Shaping a nanobody against Eikenella LprI

An arginine on a helix of the target, the lysozyme inhibitor LprI N-terminal domain-containing protein from Eikenella, reaches toward the CDR2 loop of the starting nanobody. Around it lies a largely helical surface of aromatic side chains and methionines, edged with charges. The structures here are computed, and so is every effect on binding; none is measured in an experiment.

Target sequence: MNRLAMILALLPLAATAQPTAQQCQQINRDSIEVMTYLFACTDNDTFALSQAAEQQADKLMQLSKPCFNRDQEAWWQENGAQVEAERARYDTGADADTSAVCRQRRTHIQRILRRYR

Starting nanobody: QVQLQESGGGLVQPGGSLRLSCAASGDISKFLMTGWYRQSPGKQRELVATITSTGSANHVYSVKGRFTISRENAKNAWYLQMNSLKPEDTGVYYCHAFSWGRPFSWGQGTQVTVSS

Modelled complex:
């Protein structure tokens, strides 16, 4: 009973406050970096995030959803260049593989995620 | 949860072609990115190609010019056209989707075997 009440209080408080347009600017930049890493890297256990970072990524994704869905066309206009730049980071040419990029990026991604404690 | 199902794998000779399909059980128009991965026996899963909800495709170097990812939001599906297949393309191919919720969706995989 007390744990359910605490869980519900934490979850509703986090979920009831939607980001402002200004807050979405940082959330969008962070989610593009984190999401591209997760999509490129984390089906491999070697590059999996720490348990704390996984929870922070979940929070970031929950915050990102209304920022994207509010106006998807405007979102792409504003953020599309960054999406392409991040995707290109993981396309490393003939002699490199995605594993090397994933290894180098993991610490940076976990640093970003600490903003979403 | 969105469920994903791959189809179109098989056995093919070097130089041959296959077309993989991923069918999703829900609306994919809100998925920022969808893609294909592959896993050879005894190796780690690796990215092959990704495509955004706006149709912007990206392919890893080893498949550029041979593979083409495409996406049909209205049909809740995306595809991998594989041409000029080589023995090193042999593996299990998985579709993958970013759905803004965790966990990310994976298919069960479809076997592609390229052998003479």
């Amino acid at each position: 009973m007390n744990r359910l009440a605490m869980i519900l209080a934490l979850l509703p408080l986090a979920a009831t406050a939607q980001p402002t347009a200004q807050q979405c600017q940082q959330i969008n930049r962070d989610s593009i970096e984190v999401m591209t890493y997760l999509f490129a890297c984390t089906d491999n256990d070697t590059f999996a995030l720490s348990q704390a970072a996984e929870q922070q990524a979940d929070k970031l994704m929950q915050l990102s959803k209304p920022c994207f869905n509010r106006d998807q066309e405007a979102w792409w206009q504003e953020n599309g260049a960054q999406v392409e730049a991040e995707r290109a980071r993981y396309d490393t040419g003939a002699d490199a593989d995605t594993s090397a990029v994933c290894r180098q990026r993991r610490t940076h991604i976990q640093r970003i995620l600490r903003r979403y404690r | 949860q969105v469920q994903l199902q791959e189809s179109g794998g098989g056995l093919v000779q070097p130089g041959g072609s296959l077309r993989l399909s991923c069918a999703a059980s829900g609306d994919i128009s809100k998925f920022l990115m969808t893609g294909w991965y592959r896993q050879s026996p005894g190796k780690q899963r690796e990215l092959v190609a990704t495509i955004t909800s706006t149709g912007s495709a990206n392919h890893v170097y080893s498949v550029k010019g041979r593979f083409t990812i495409s996406r049909e939001n209205a049909k809740n599906a995306w595809y991998l056209q594989m041409n000029s297949l080589k023995p090193e393309d042999t593996g299990v191919y998985y579709c993958h989707a970013f759905s803004w919720g965790r966990p990310f969706s994976w298919g069960q995989g479809t076997q592609v075997t390229v052998s003479s």

Numbering runs sequentially along each chain, without an antibody scheme. At the start, the nanobody's CDR2 meets that arginine, R87, along with target W76 and E84. CDR1 rests on the target's M35, F39, F68, W75 and W76, while CDR3 spans F39, M61 and F68 and pairs with E54 and D58. Each step mutates the nanobody and is compared with the reference, the best design so far.

What does I51→L do in CDR2? The design ranks lower. The isoleucine only grazes target R87, and with leucine the complex cannot be modelled with confidence. Position 51 may matter more for supporting the loop than for touching the target, but that is a guess.

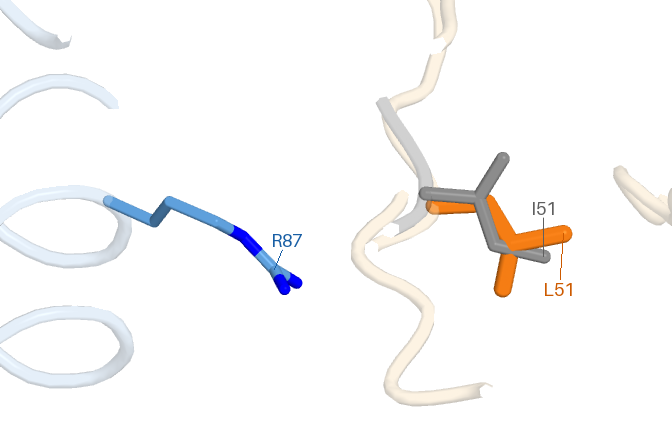
I51→L near target R87, with the old side chain gray, the new one orange and target residues blue. These views use one predicted model apiece and draw its polar contacts as dashes; the discussion ignores those that don't recur across predictions.

How do S56→T, W100→F and R102→T fare together? The modelled interface deteriorates. In CDR2, T56 rests against target R87 but loses serine's hydrogen bonds to it and to E84. In CDR3, F100 touches more of the target's hydrophobic patch, while T102 gives up arginine's salt bridges to E54 and D58. The polar losses may outweigh the packing, though the three effects cannot be separated.

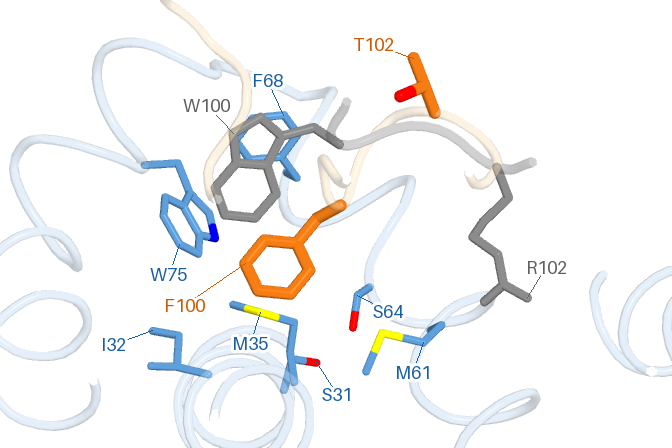
W100→F and R102→T, with the old binder overlaid on the new pose, by target M35, M61, F68 and W75.

What happens with A57→L in CDR2? It ranks far lower. Alanine makes only a glancing contact with target R87, and the leucine variant yields no reliable pose. There may be little room for a larger side chain here.

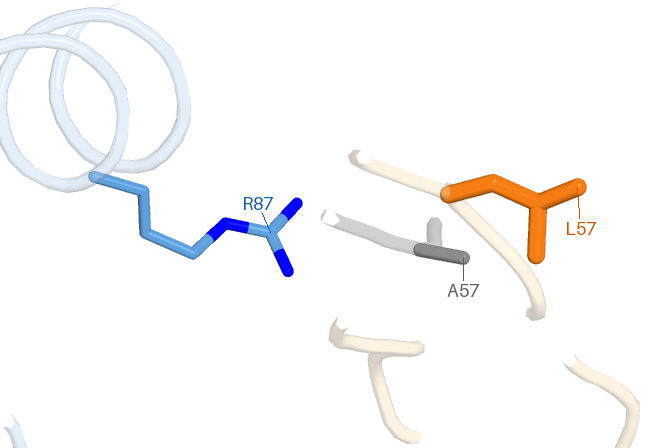
A57→L beside target R87.

Does K30→S in CDR1 make a difference? The nanobody is predicted to bind much more tightly, and this becomes the reference. Lysine and serine both just brush target F68, N69 and Q72, so the contacts do not explain the gain. Perhaps a short, neutral side chain is easier to accommodate at this edge.

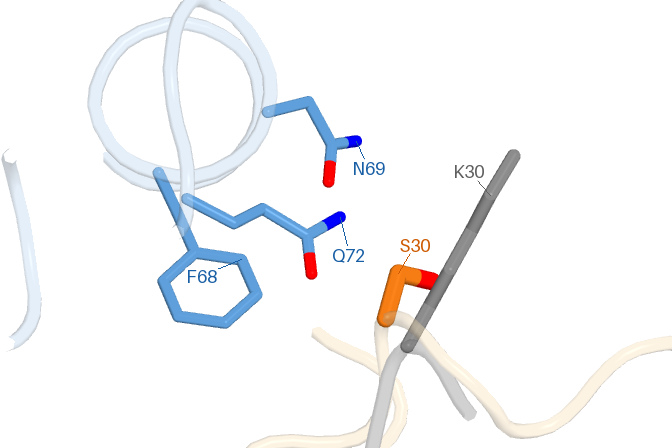
K30→S near target F68, N69 and Q72.

And S29→Y, next door? The modelled interface deteriorates sharply. Serine lightly touches target Q72, whereas tyrosine finds no lasting partner. A few contacts appear elsewhere, but the nanobody's T50 loses its backbone hydrogen bond to R87. The ring seems to shift the pose without adding any packing of its own.

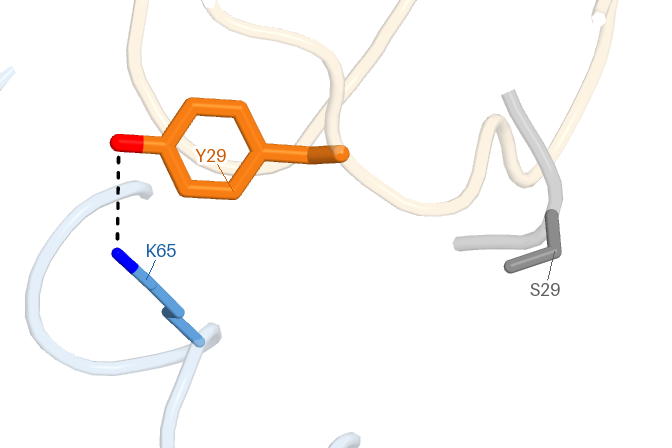
S29→Y, with the old binder overlaid on the new pose and target K65 drawn.

What comes of combining N58→H, W100→F and G101→D? This design ranks higher and takes over as the reference. In CDR2, H58 lies against target R87 and D91, which asparagine hardly reached. F100 keeps tryptophan's contacts with M61, S64, K65 and F68 and adds S31. Where glycine had no steady partner, D101 meets K65 and hydrogen-bonds to N69, plausibly a good setting for an acid. The gain comes despite the nanobody's R102 losing both salt bridges, and no single mutation can claim it.

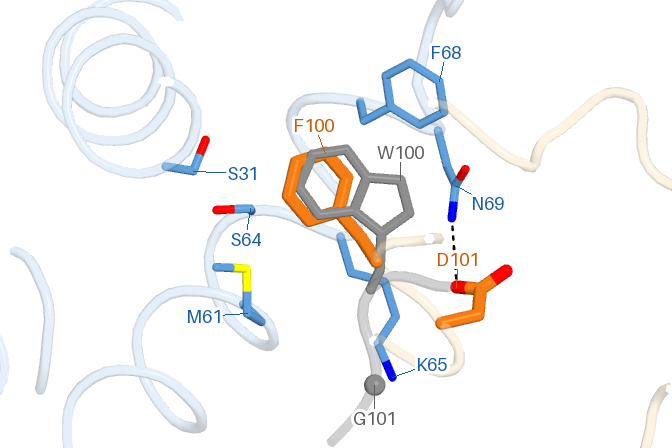
W100→F and G101→D by target M61, K65, F68 and N69.

How does F98→L play out in CDR3? The modelled interface improves, so the leucine is carried forward. It keeps phenylalanine's contacts with target M35 and F39 and drops the one with M61. Nearby, the nanobody's F100 reaches M35, D101 forms a salt bridge with K65, and R102 regains E54, although a few other contacts go. A smaller hydrophobic residue may let the whole loop settle better.

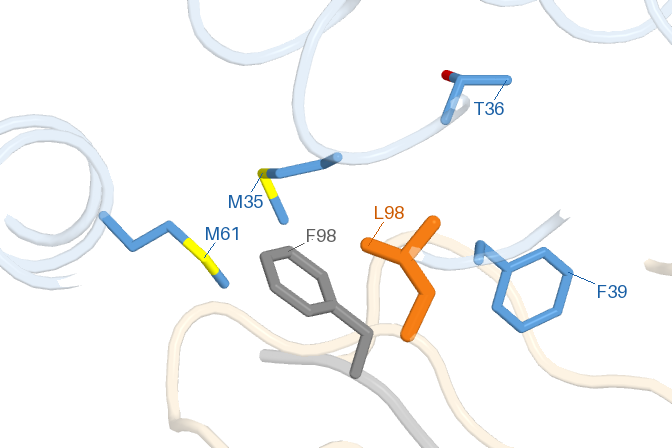
F98→L among target M35, T36, F39 and M61.

What about M33→F in CDR1? Predicted binding is weaker. The ring retains methionine's contacts with target F39 and R87 and adds T36 and V83. However, the nanobody's L32 leaves W76, and H58 loses its hold on D91. A rigid ring may displace neighbours that flexible methionine accommodates.

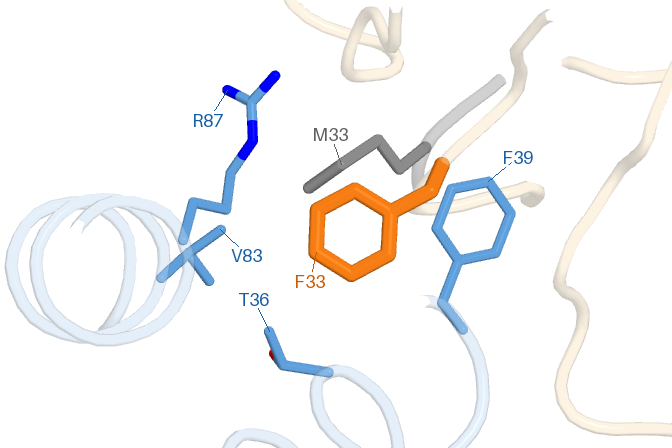
M33→F among target T36, F39, V83 and R87.

Where does P103→G leave the design? It ranks much lower. Proline has no stable contact with the target, and glycine merely skims M61. Yet the CDR3 salt bridges from D101 to K65 and from R102 to E54 both disappear, as does the contact of F100 with M35. Proline's stiffness probably holds these neighbours in position.

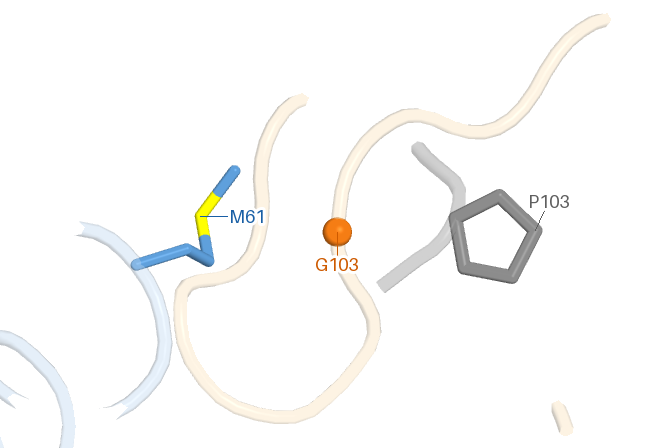
P103→G near target M61, with the old binder overlaid on the new pose.

What is the joint effect of S30→K, S53→R and S56→D? The nanobody is predicted to bind far more weakly. R53 gains a salt bridge to target E73 but trades serine's hydrogen bond to W76 for packing. D56 puts a negative charge beside E84 and keeps only the backbone hydrogen bond to R87. K30 loosens the contact with F68 and undoes an earlier gain. Both that reversal and charge repulsion are plausible contributors.

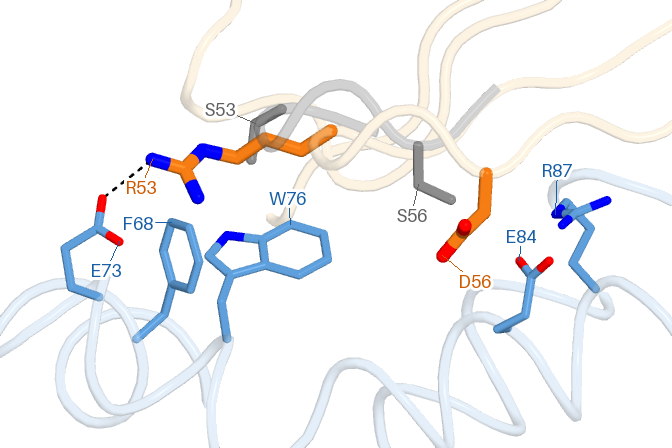
S56→D and S53→R with target F68, E73, W76, E84 and R87.

How does the interface respond to T52→A in CDR2? It deteriorates markedly in the model. Alanine still touches target W76, as threonine does, but the nanobody's T50 and S56 lose their hydrogen bonds to R87, with only a new one from H58 in return. Threonine may help organize the loop around the arginine.

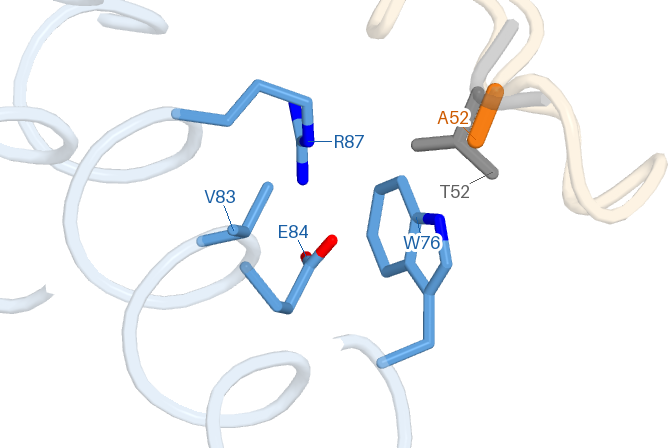
T52→A with target W76, V83, E84 and R87.

What do T52→W, A57→Q and D101→E bring? Together they rank far lower. W52 adds target V83 to the W76 contact, Q57 finds no regular partner, and E101 preserves the salt bridge to K65. Meanwhile, the hydrogen bonds from T50 to R87 and from S56 to E84 are lost. That points toward a disturbed CDR2, without singling out one mutation.

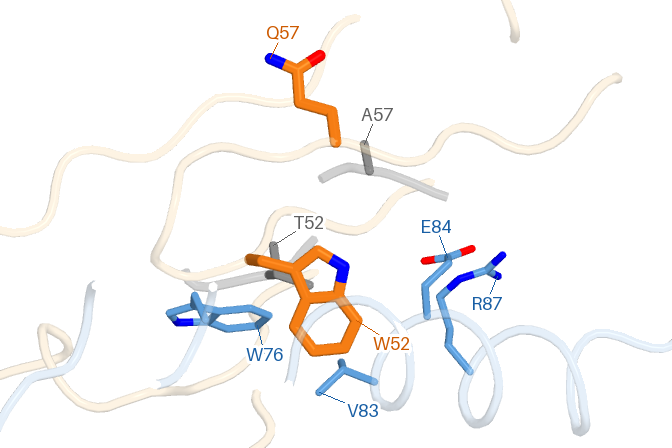
T52→W and A57→Q near target W76, V83, E84 and R87.

Does S53→G change anything? The ranking is essentially unchanged, and the reference keeps its serine. Glycine gives up the hydrogen bond to target W76 and scarcely touches the ring, so that bond appears to contribute little.

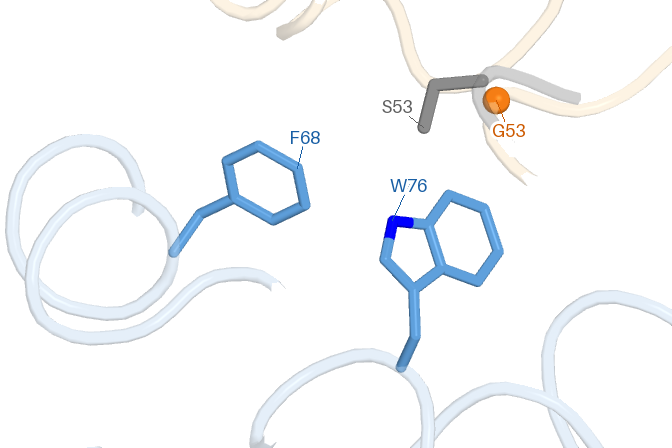
S53→G near target F68 and W76.

What follows from T52→S? Predicted binding is much weaker. Serine retains the hydroxyl and the contact with target W76, and H58 gains a hydrogen bond to R87. But the nanobody's M33 and T50 both come off F39, and M33 also leaves R87. With alanine faring similarly, threonine's branched shape seems to matter, and a hydroxyl alone does not replace it.

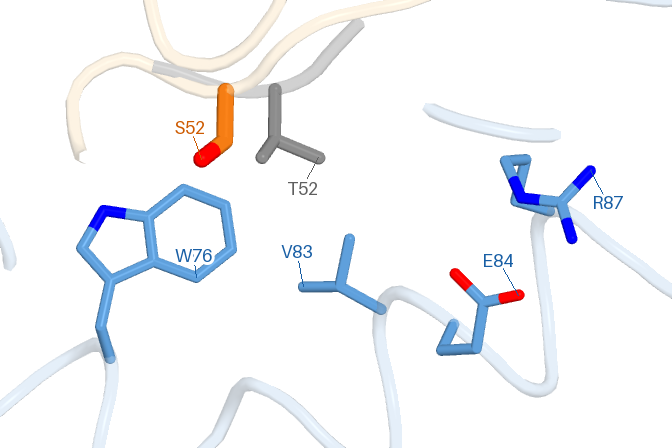
T52→S with target W76, V83, E84 and R87.

How does T50→L in CDR2 compare? It ranks lower. Threonine both sits against target F39 and hydrogen-bonds to R87, while leucine only leans on R87. New contacts form around F68, Q72 and W76, but the nanobody's S56 loses its bond to E84 and its backbone bond to R87. A purely hydrophobic side chain seems ill suited to this partly polar spot.

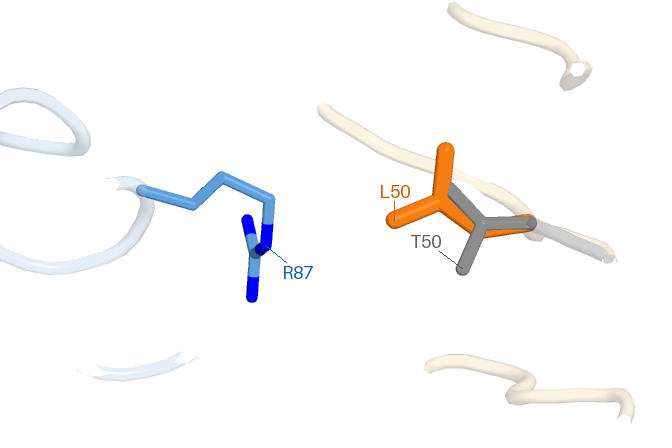
T50→L beside target R87, with the old binder overlaid on the new pose.

And T50→A? The modelled interface deteriorates severely. Alanine keeps neither of threonine's contacts with target F39 and R87, and the nanobody's S56 loses its hydrogen bonds to R87 too. Both replacements at position 50 remove the hydroxyl, and alanine may fare worse because it offers no packing either.

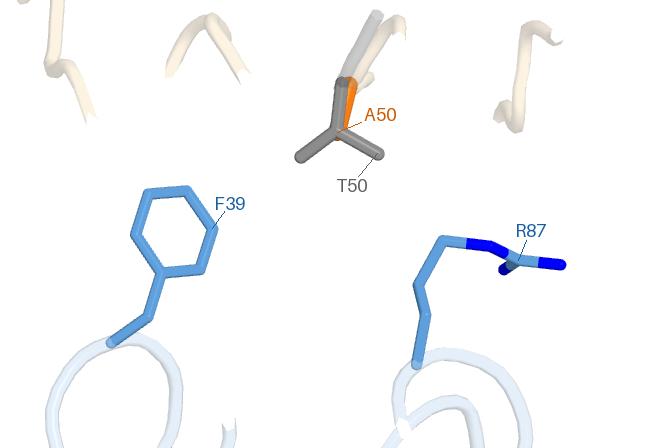
T50→A near target F39 and R87.

The best design overall carries K30→S, N58→H, F98→L, W100→F and G101→D. It ranks far above the start, and its interface is predicted with confidence.

Final nanobody: QVQLQESGGGLVQPGGSLRLSCAASGDISSFLMTGWYRQSPGKQRELVATITSTGSAHHVYSVKGRFTISRENAKNAWYLQMNSLKPEDTGVYYCHALSFDRPFSWGQGTQVTVSS

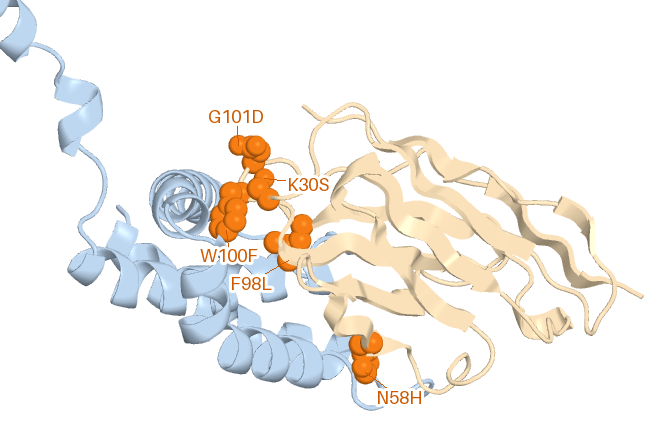
The final complex, with the target pale blue, the nanobody pale orange and side chains changed from the start as orange spheres.

What does this target want from a binder? Around its R87, E84 and W76, the predictions favor compact polar residues in CDR2: threonine at 50 and 52 and serine at 56, with I51 and A57 left in place. H58, part of a favorable combination, extends that contact to target D91.

Over the target's M35, F39 and F68, they favor hydrophobic side chains of moderate size, notably M33 and L98, accompanied by L32 and F100. At the charged rim, the best model pairs the nanobody's D101 with K65 and R102 with E54 and D58, probably supported by P103. Framework residues complete the interface, with Y37 bonding to the backbone of target F39 and R45 pairing with D43.

The predictions favor small serines at 29 and 30 and tolerate glycine at 53. They count against extra bulk at 29, 33 or 57, lysine at 30, a more flexible CDR3 at 103 and, less certainly, an acid facing target E84. Above all, a new contact seems to be worth little if it disturbs the network around R87.